# Binding a tyrosine-rich surface of DarT

A surface that mixes tyrosine rings with lysine and arginine poses two chemical problems: a binder must cover broad aromatic faces, and it must accommodate the hydroxyl groups and positive charges among them. Here that surface belongs to a DarT family ssDNA thymidine ADP-ribosyltransferase from Bacillota, and the partner is a 70-residue minibinder. All structures and outcomes are computed predictions, and none has been tested by experiment.

Target sequence: MRNAVNEYGVRFLLHFTQASNLSSIFEHGILPITVLQSRRMAYNWNDTYRFDGCHNASCFSVEVPNYKMFYKYRYQNPQLDWVVLGIKKELLWEKDCAFCVENAASTSITQTSIESRKGIQAFRRLYDQFPNKPTRRELNLPTAVPTNPQAEVLVFGNVEPSYIFSVCFEDTILRDKYRQYAPNTVNVEIQKWLYEPRHDYEYWR

Starting binder: MSISEMKDILWDIHLMSDMGIKKLEKERANPGEPKESGLNVGESLVVTSINKVLKADAWKLIQALDKLEQ

The two are predicted to dock like this:
Amino acid sequence: MRNAVNEYGVRFLLHFTQASNLSSIFEHGILPITVLQSRRMAYNWNDTYRFDGCHNASCFSVEVPNYKMFYKYRYQNPQLDWVVLGIKKELLWEKDCAFCVENAASTSITQTSIESRKGIQAFRRLYDQFPNKPTRRELNLPTAVPTNPQAEVLVFGNVEPSYIFSVCFEDTILRDKYRQYAPNTVNVEIQKWLYEPRHDYEYWR
Amino acid sequence: MSISEMKDILWDIHLMSDMGIKKLEKERANPGEPKESGLNVGESLVVTSINKVLKADAWKLIQALDKLEQ
């Protein structure tokens, strides 16, 4: 797995969440819904209903966010503040991961076994050409960026705070409001591109 | 077509219309900068208004479909 991840030049994973979760995340890590419920923890999760059946997993993306899901959550919850976390790529070979070539809740994904979405071949499928779409080269996709902008990684179990290397805000107002919850070992950044669609979004509707 | 598939299309319309609104509003707020749209002020206002209608109607349909799934 490590060699495959490095072959594609993957630098990091991303996780978007409500900014109100930062204190809990830096104390306890990124926890699946089942763990949060069993510990009776206060937490605001992005999706209260998961049809993929993976309540014991947390959702990540490789190199770029799942913008369509992020847009939907932000628009449905305009009173909430949102943040994107930079996650160490070591997660991909140190944790139990499933790889979804498109949105994990899609019918084509939910009809497959979770075990068929694990391992090196499942990781490599993130970079396969999609039928009836322009090629990765025609879309000008960087080597490390998954083909489908809605591709996701499901991580089973807890993700310790040490995997978080960056907290990325959309603007200075949000940064200044929430930076106190990030430890000194974590970069606090403004990364507006994480809040915008990927340049080729029009081809993935 | 399923309700889920209909909602996916409507979310795409909502997102693209919102991007159009934000882009044109930014261009009008920065009149000294190059305009990617190539629109004059009058054209920019008309296209913004059209996108606002599309966004609002997409949202109404998303909410109606949510109620049908209850």

The binder presents two helices to the target's Tyr67, Lys68, Tyr71, Lys72, Tyr75 and Gln76, which are helical, and to Pro197 and Arg205, which lie in loops. Each variant is built from and compared with the incumbent, the best design so far. Mutations always refer to the binder.

## The helical contact face

The first variant combines Trp11→Gln, Leu15→Ile and Trp59→Asp. In the starting binder, Trp11 lies against the target's Tyr71, Lys72, Tyr75 and Gln76, Leu15 against Tyr67 and Tyr71, and Trp59 against Tyr75 and Gln76. The variant is expected to be a far weaker binder. No reliable bound structure emerges, plausibly because two small polar groups cannot replace the surface of two indole rings.

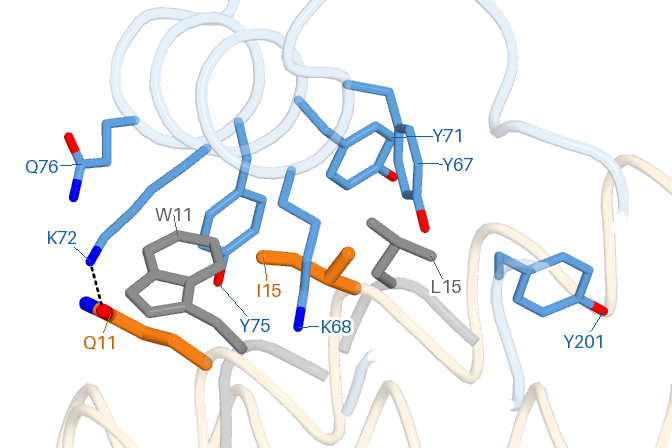
Trp11→Gln and Leu15→Ile near target Tyr67, Tyr71 and Tyr75, with old side chains in gray, new ones in orange and target residues in blue. Here and below, any dashes link polar atoms that lie close in one sampled model; the discussion ignores those that don't recur across predictions.

Asp12→Glu, Leu15→Tyr and Met19→Gly all fall on helix 1. Asp12 forms a salt bridge with target Lys68 and touches Arg205, Leu15 meets Tyr67 and Tyr71, and Met19 rests on Pro197. The modelled interface deteriorates. Glu12 keeps the salt bridge and adds a hydrogen bond to the Arg205 backbone, while Tyr15 extends to Lys68 and Tyr201. However, Gly19 only grazes Tyr201, and binder Met16 loses Arg205. Uncovering Pro197 may cost more than the added contacts return.

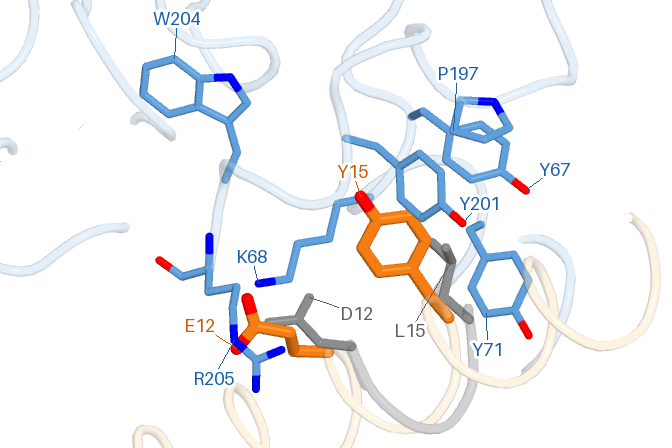
Leu15→Tyr and Asp12→Glu with target Tyr67, Lys68, Tyr71, Tyr201 and Arg205.

Asp8→Tyr, Asp12→Glu and Lys55→Arg alter, respectively, a backbone hydrogen bond with target Lys68, the salt bridge to that lysine, and a contact with Tyr75. Predicted binding is essentially unchanged, and the starting design stays. Glu12 preserves the salt bridge, Tyr8 merely brushes Lys68 and Gln150, Arg55 finds no lasting partner, and binder Met16 again loses Arg205. Either acid appears to serve at position 12.

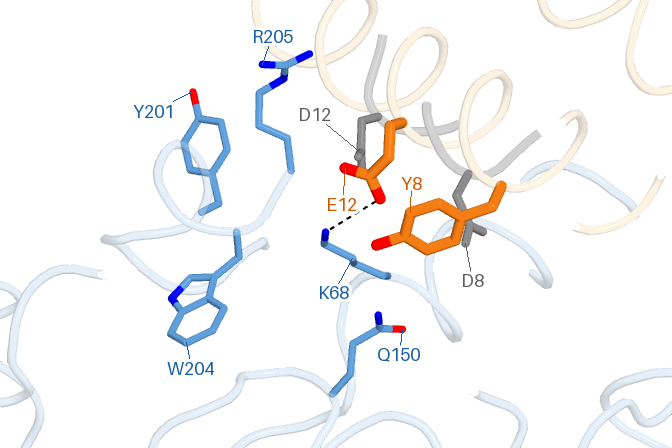
Asp12→Glu and Asp8→Tyr with target Lys68, Gln150 and Arg205.

## The loop, helix 2 and the interface rim

Glu33→Ile in the binder's loop accompanies Ala56→Glu and Ala64→Glu in helix 2, all at positions without stable target contacts. Together they are predicted to improve binding, and this variant becomes the incumbent. The new side chains also stay clear of the target, so contacts do not explain the gain.

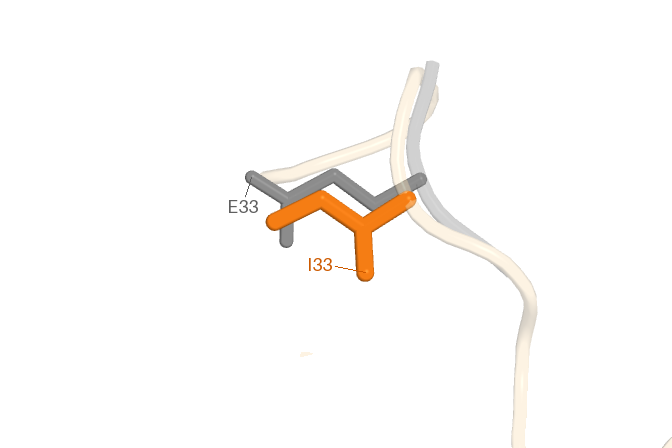
Glu33→Ile, with the old binder laid onto the new pose and no target residue near enough to draw.

The next variant carries Asp12→Leu, Met16→Tyr and Asp66→Glu. Asp12 pairs with target Lys68 and touches Arg205, Met16 now contacts Tyr201, Glu202 and Arg205, and Asp66 has no steady partner. The modelled interface deteriorates sharply. Leu12 still touches Lys68 and Arg205 but cannot form a salt bridge. Tyr16 hydrogen-bonds to the Tyr201 backbone and loses Glu202, while Glu66 scarcely reaches Gln76. Elsewhere, binder His14 gains a hydrogen bond to Tyr75, Leu15 leaves Lys68 and Trp59 leaves Gln76. Removing the acid beside two positive side chains is a likely contributor.

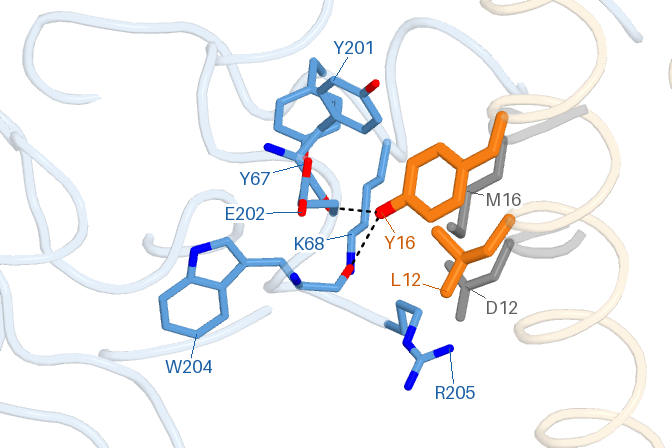
Met16→Tyr and Asp12→Leu with target Lys68, Tyr201, Glu202 and Arg205.

Asp66→Tyr alone replaces a helix 2 residue that does not engage the target. The result is expected to be a stronger binder and is carried forward. Tyr66 lies against target Gln76 and hydrogen-bonds to it, while binder His14 and Asp18 each gain a hydrogen bond with Tyr71. The long phenolic side chain probably spans a gap that aspartate cannot, supplying both a flat surface and a polar tip.

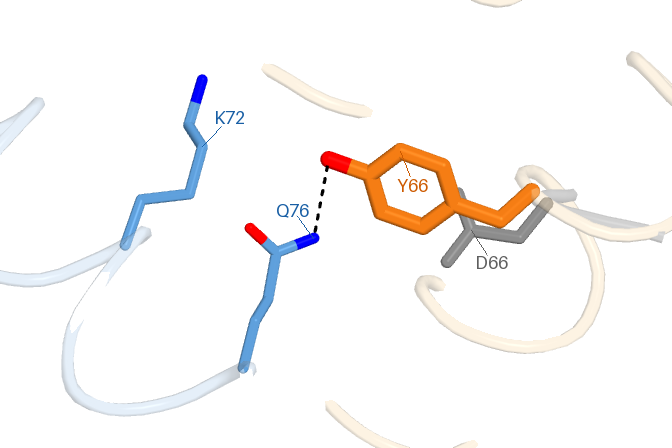
Asp66→Tyr with target Lys72 and Gln76.

Asp8→Trp, Trp11→Ala and Tyr66→Asn come next. Asp8 now only skims target Lys72, Trp11 contacts Tyr71, Lys72, Tyr75 and Gln76, and Tyr66 holds Gln76. The combination is predicted to impair binding severely. The complex cannot be modelled with confidence, as in the earlier variant lacking Trp11. That indole may be an anchor for which a tryptophan one turn away is no substitute, although the loss of Tyr66 could also contribute.

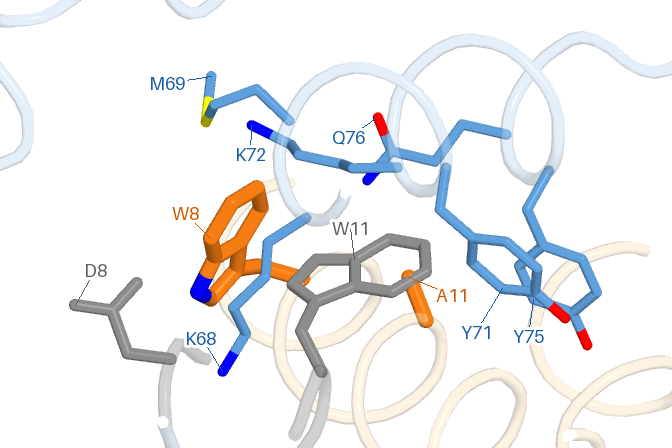
Trp11→Ala and Asp8→Trp with target Lys68, Tyr71, Lys72, Tyr75 and Gln76.

Gly32→Ser changes a loop residue that makes no persistent target contact. Predicted binding holds level, and the mutation is not kept. Ser32 is likewise out of contact.

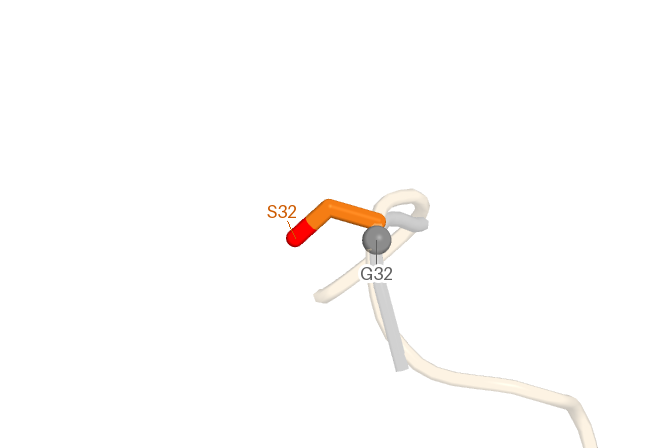
Gly32→Ser, with the old binder laid onto the new pose and no target residue within drawing range.

## Around the target's Tyr71 and Tyr201

Asp18→Asn removes the charge from a helix 1 residue that touches and hydrogen-bonds to target Tyr71. The variant is expected to bind about as well as the incumbent, which stays. Asn18 loses the hydrogen bond and retains only a marginal contact, suggesting that this bond contributes little.

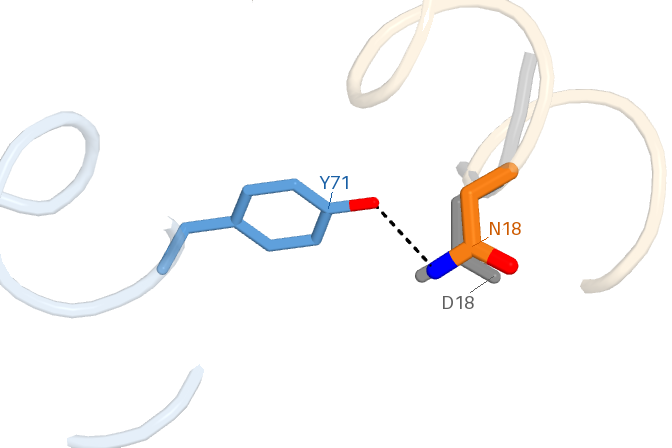
Asp18→Asn beside target Tyr71.

Leu15→Lys, Asp18→Gln and Lys55→Glu all affect tyrosine contacts: Leu15 with target Tyr67 and Tyr71, Asp18 with Tyr71, and Lys55 with Tyr75. A far weaker binder is predicted, and no dependable pose is found. Earlier changes at positions 18 and 55 were tolerated, so suspicion falls on Lys15, which would bring a charge to a hydrophobic contact near target Lys68. The charge reversal at position 55 may also matter.

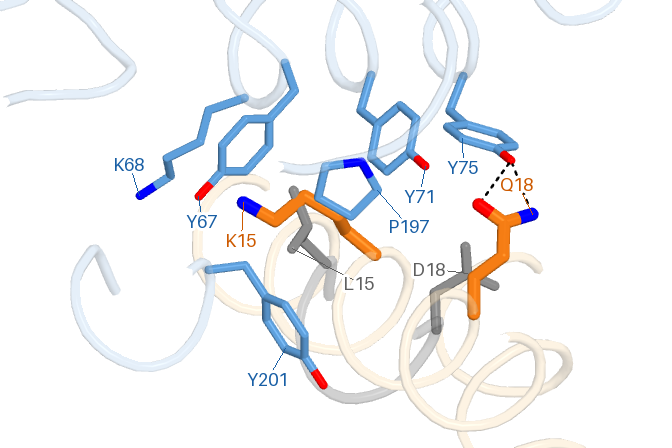
Leu15→Lys and Asp18→Gln with target Tyr67, Lys68 and Tyr71.

In the variant with Leu15→Trp, Met19→His and Lys55→Gln, the outgoing leucine touches target Tyr67 and Tyr71, the methionine Pro197 and Tyr201, and the lysine Tyr75. These mutations are predicted to impair binding greatly. Trp15 reaches further, to Pro197 and Tyr201, but His19 keeps only Pro197 and Gln55 hardly meets Tyr71 or Tyr75. Binder Met16 loses Tyr201 and Glu202, and Asp18 loses its hydrogen bond. The bulky indole may displace its neighbors from the target.

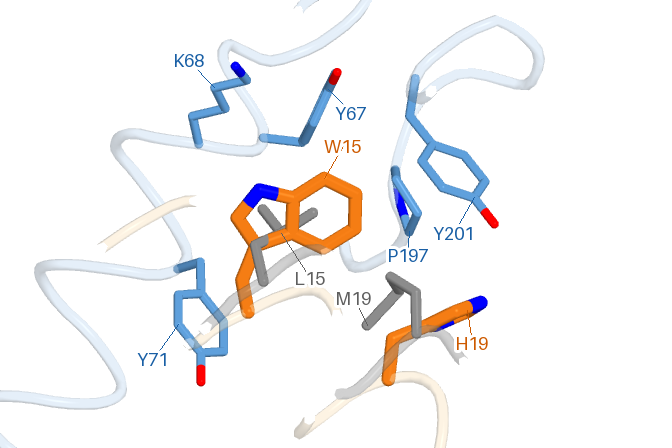
Leu15→Trp and Met19→His with target Tyr67, Tyr71, Pro197 and Tyr201.

Met16→Asn shortens a side chain that contacts target Tyr201 and Glu202, while Val46→Ala and Ala58→Val change helix 2 positions with no regular target partner. The modelled interface improves, and all three mutations enter the incumbent. Asn16 keeps only Tyr201, and the other two remain out of contact. The contacts offer no clear explanation, and no one mutation can be credited.

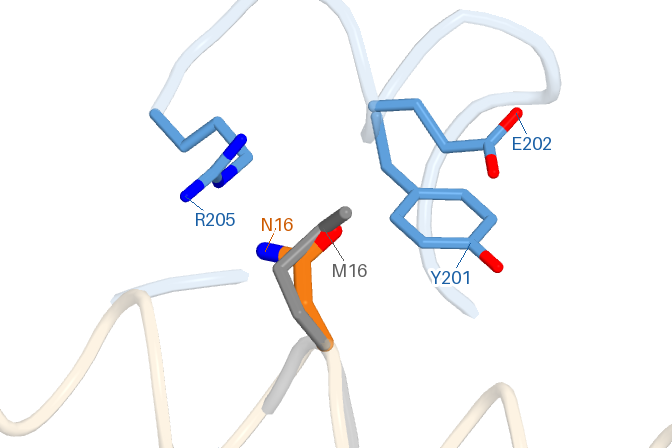
Met16→Asn with target Tyr201, Glu202 and Arg205.

## Outlying positions and the tyrosine patch

Asn40→Ser alters another loop position with no sustained target contact. The modelled interface is about as good as before, so Asn40 stays. The serine does not engage the target either.

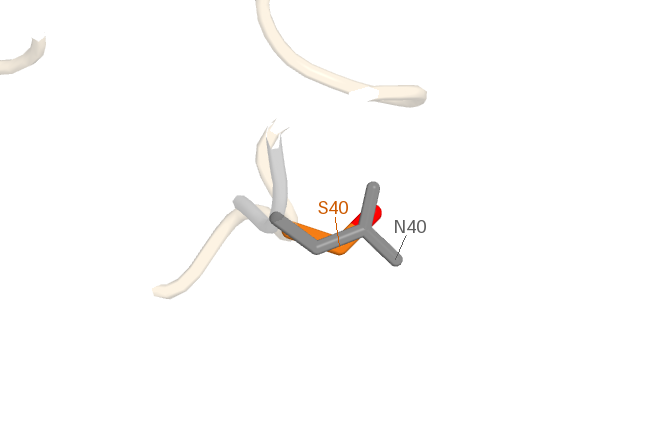
Asn40→Ser, with no target residue close enough to show.

Ala29→Ser in helix 1 joins Ser49→Glu and Asn51→Leu in helix 2, again at positions lacking steady contacts. No appreciable change in binding is predicted, and the incumbent remains. None of the replacements engages the target. Binder Asp18 loses its hydrogen bond to Tyr71, a further sign that this bond is dispensable.

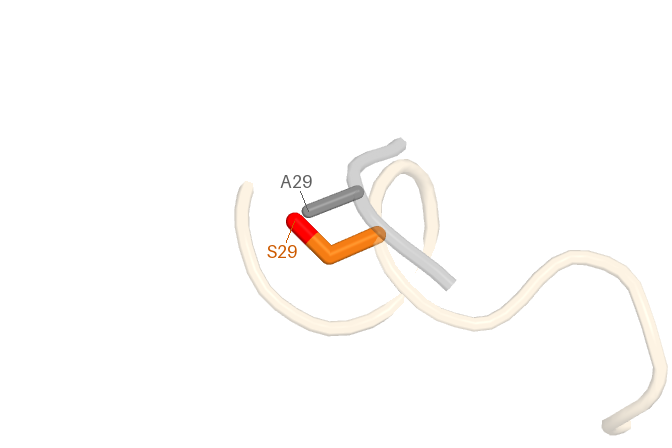
Ala29→Ser, with no target residue nearby to draw.

Lys7→Arg, Leu15→Thr and Tyr66→Asn are applied together. Lys7 has no stable partner, Leu15 contacts target Tyr67, Tyr71 and Tyr201, and Tyr66 lies against and hydrogen-bonds to Gln76. The variant is expected to be a much weaker binder. Thr15 touches only Lys68 and Tyr71, and neither Arg7 nor Asn66 holds a contact. Binder Met19 picks up Tyr67, but Asn16 loses Tyr201 and Trp59 loses Gln76. The smaller side chains probably loosen both edges of the interface.

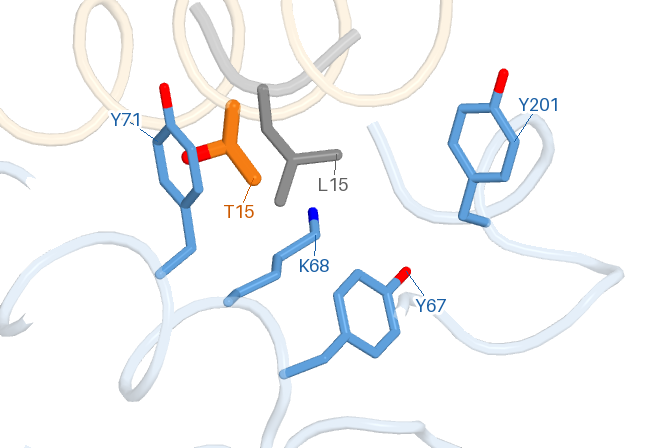
Leu15→Thr with target Tyr67, Lys68, Tyr71 and Tyr201.

## The resulting interface

The best design overall carries Met16→Asn, Glu33→Ile, Val46→Ala, Ala56→Glu, Ala58→Val, Ala64→Glu and Asp66→Tyr. Its interface is modelled with confidence, and it is predicted to bind far more strongly than the starting design.

Final binder: MSISEMKDILWDIHLNSDMGIKKLEKERANPGIPKESGLNVGESLAVTSINKVLKEDVWKLIQELYKLEQ

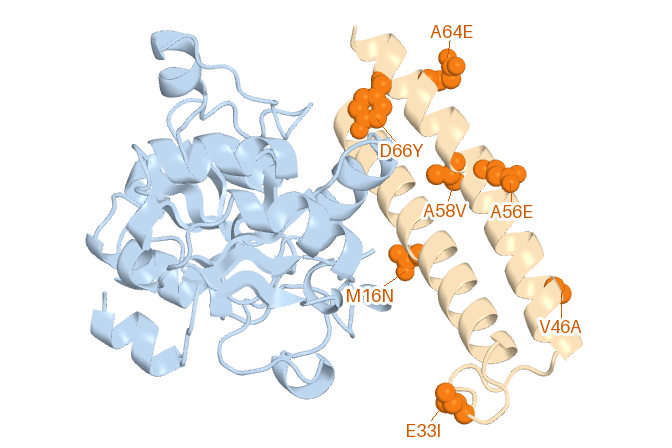
The final complex, with the target in pale blue, the binder in pale orange and side chains that differ from the start as orange spheres.

The predictions favor aromatic coverage of the target's Tyr71, Lys72, Tyr75 and Gln76. Binder Trp11 spans all four, supported by His14, which hydrogen-bonds to Tyr71, and by Trp59 on Tyr75 and Gln76. Tyrosine at position 66 adds packing and a hydrogen bond at Gln76, and is the only gain traced to a single mutation.

Toward the target's Tyr67, Pro197 and Tyr201, the favored side chains are medium-sized and hydrophobic, namely Leu15 and Met19, with a small polar Asn16 accepted alongside. Position 12 appears to need an acid facing Lys68. The contacts made by Asp18 and Lys55 seem less important.

The predictions argue against stripping the tryptophans, shortening Tyr66, making position 12 nonpolar, or placing glycine or histidine at position 19. Every variant that replaces Leu15, whether with a β-branched, charged or aromatic residue, also fares worse. These cautions are inferences, because each comes from variants with several mutations.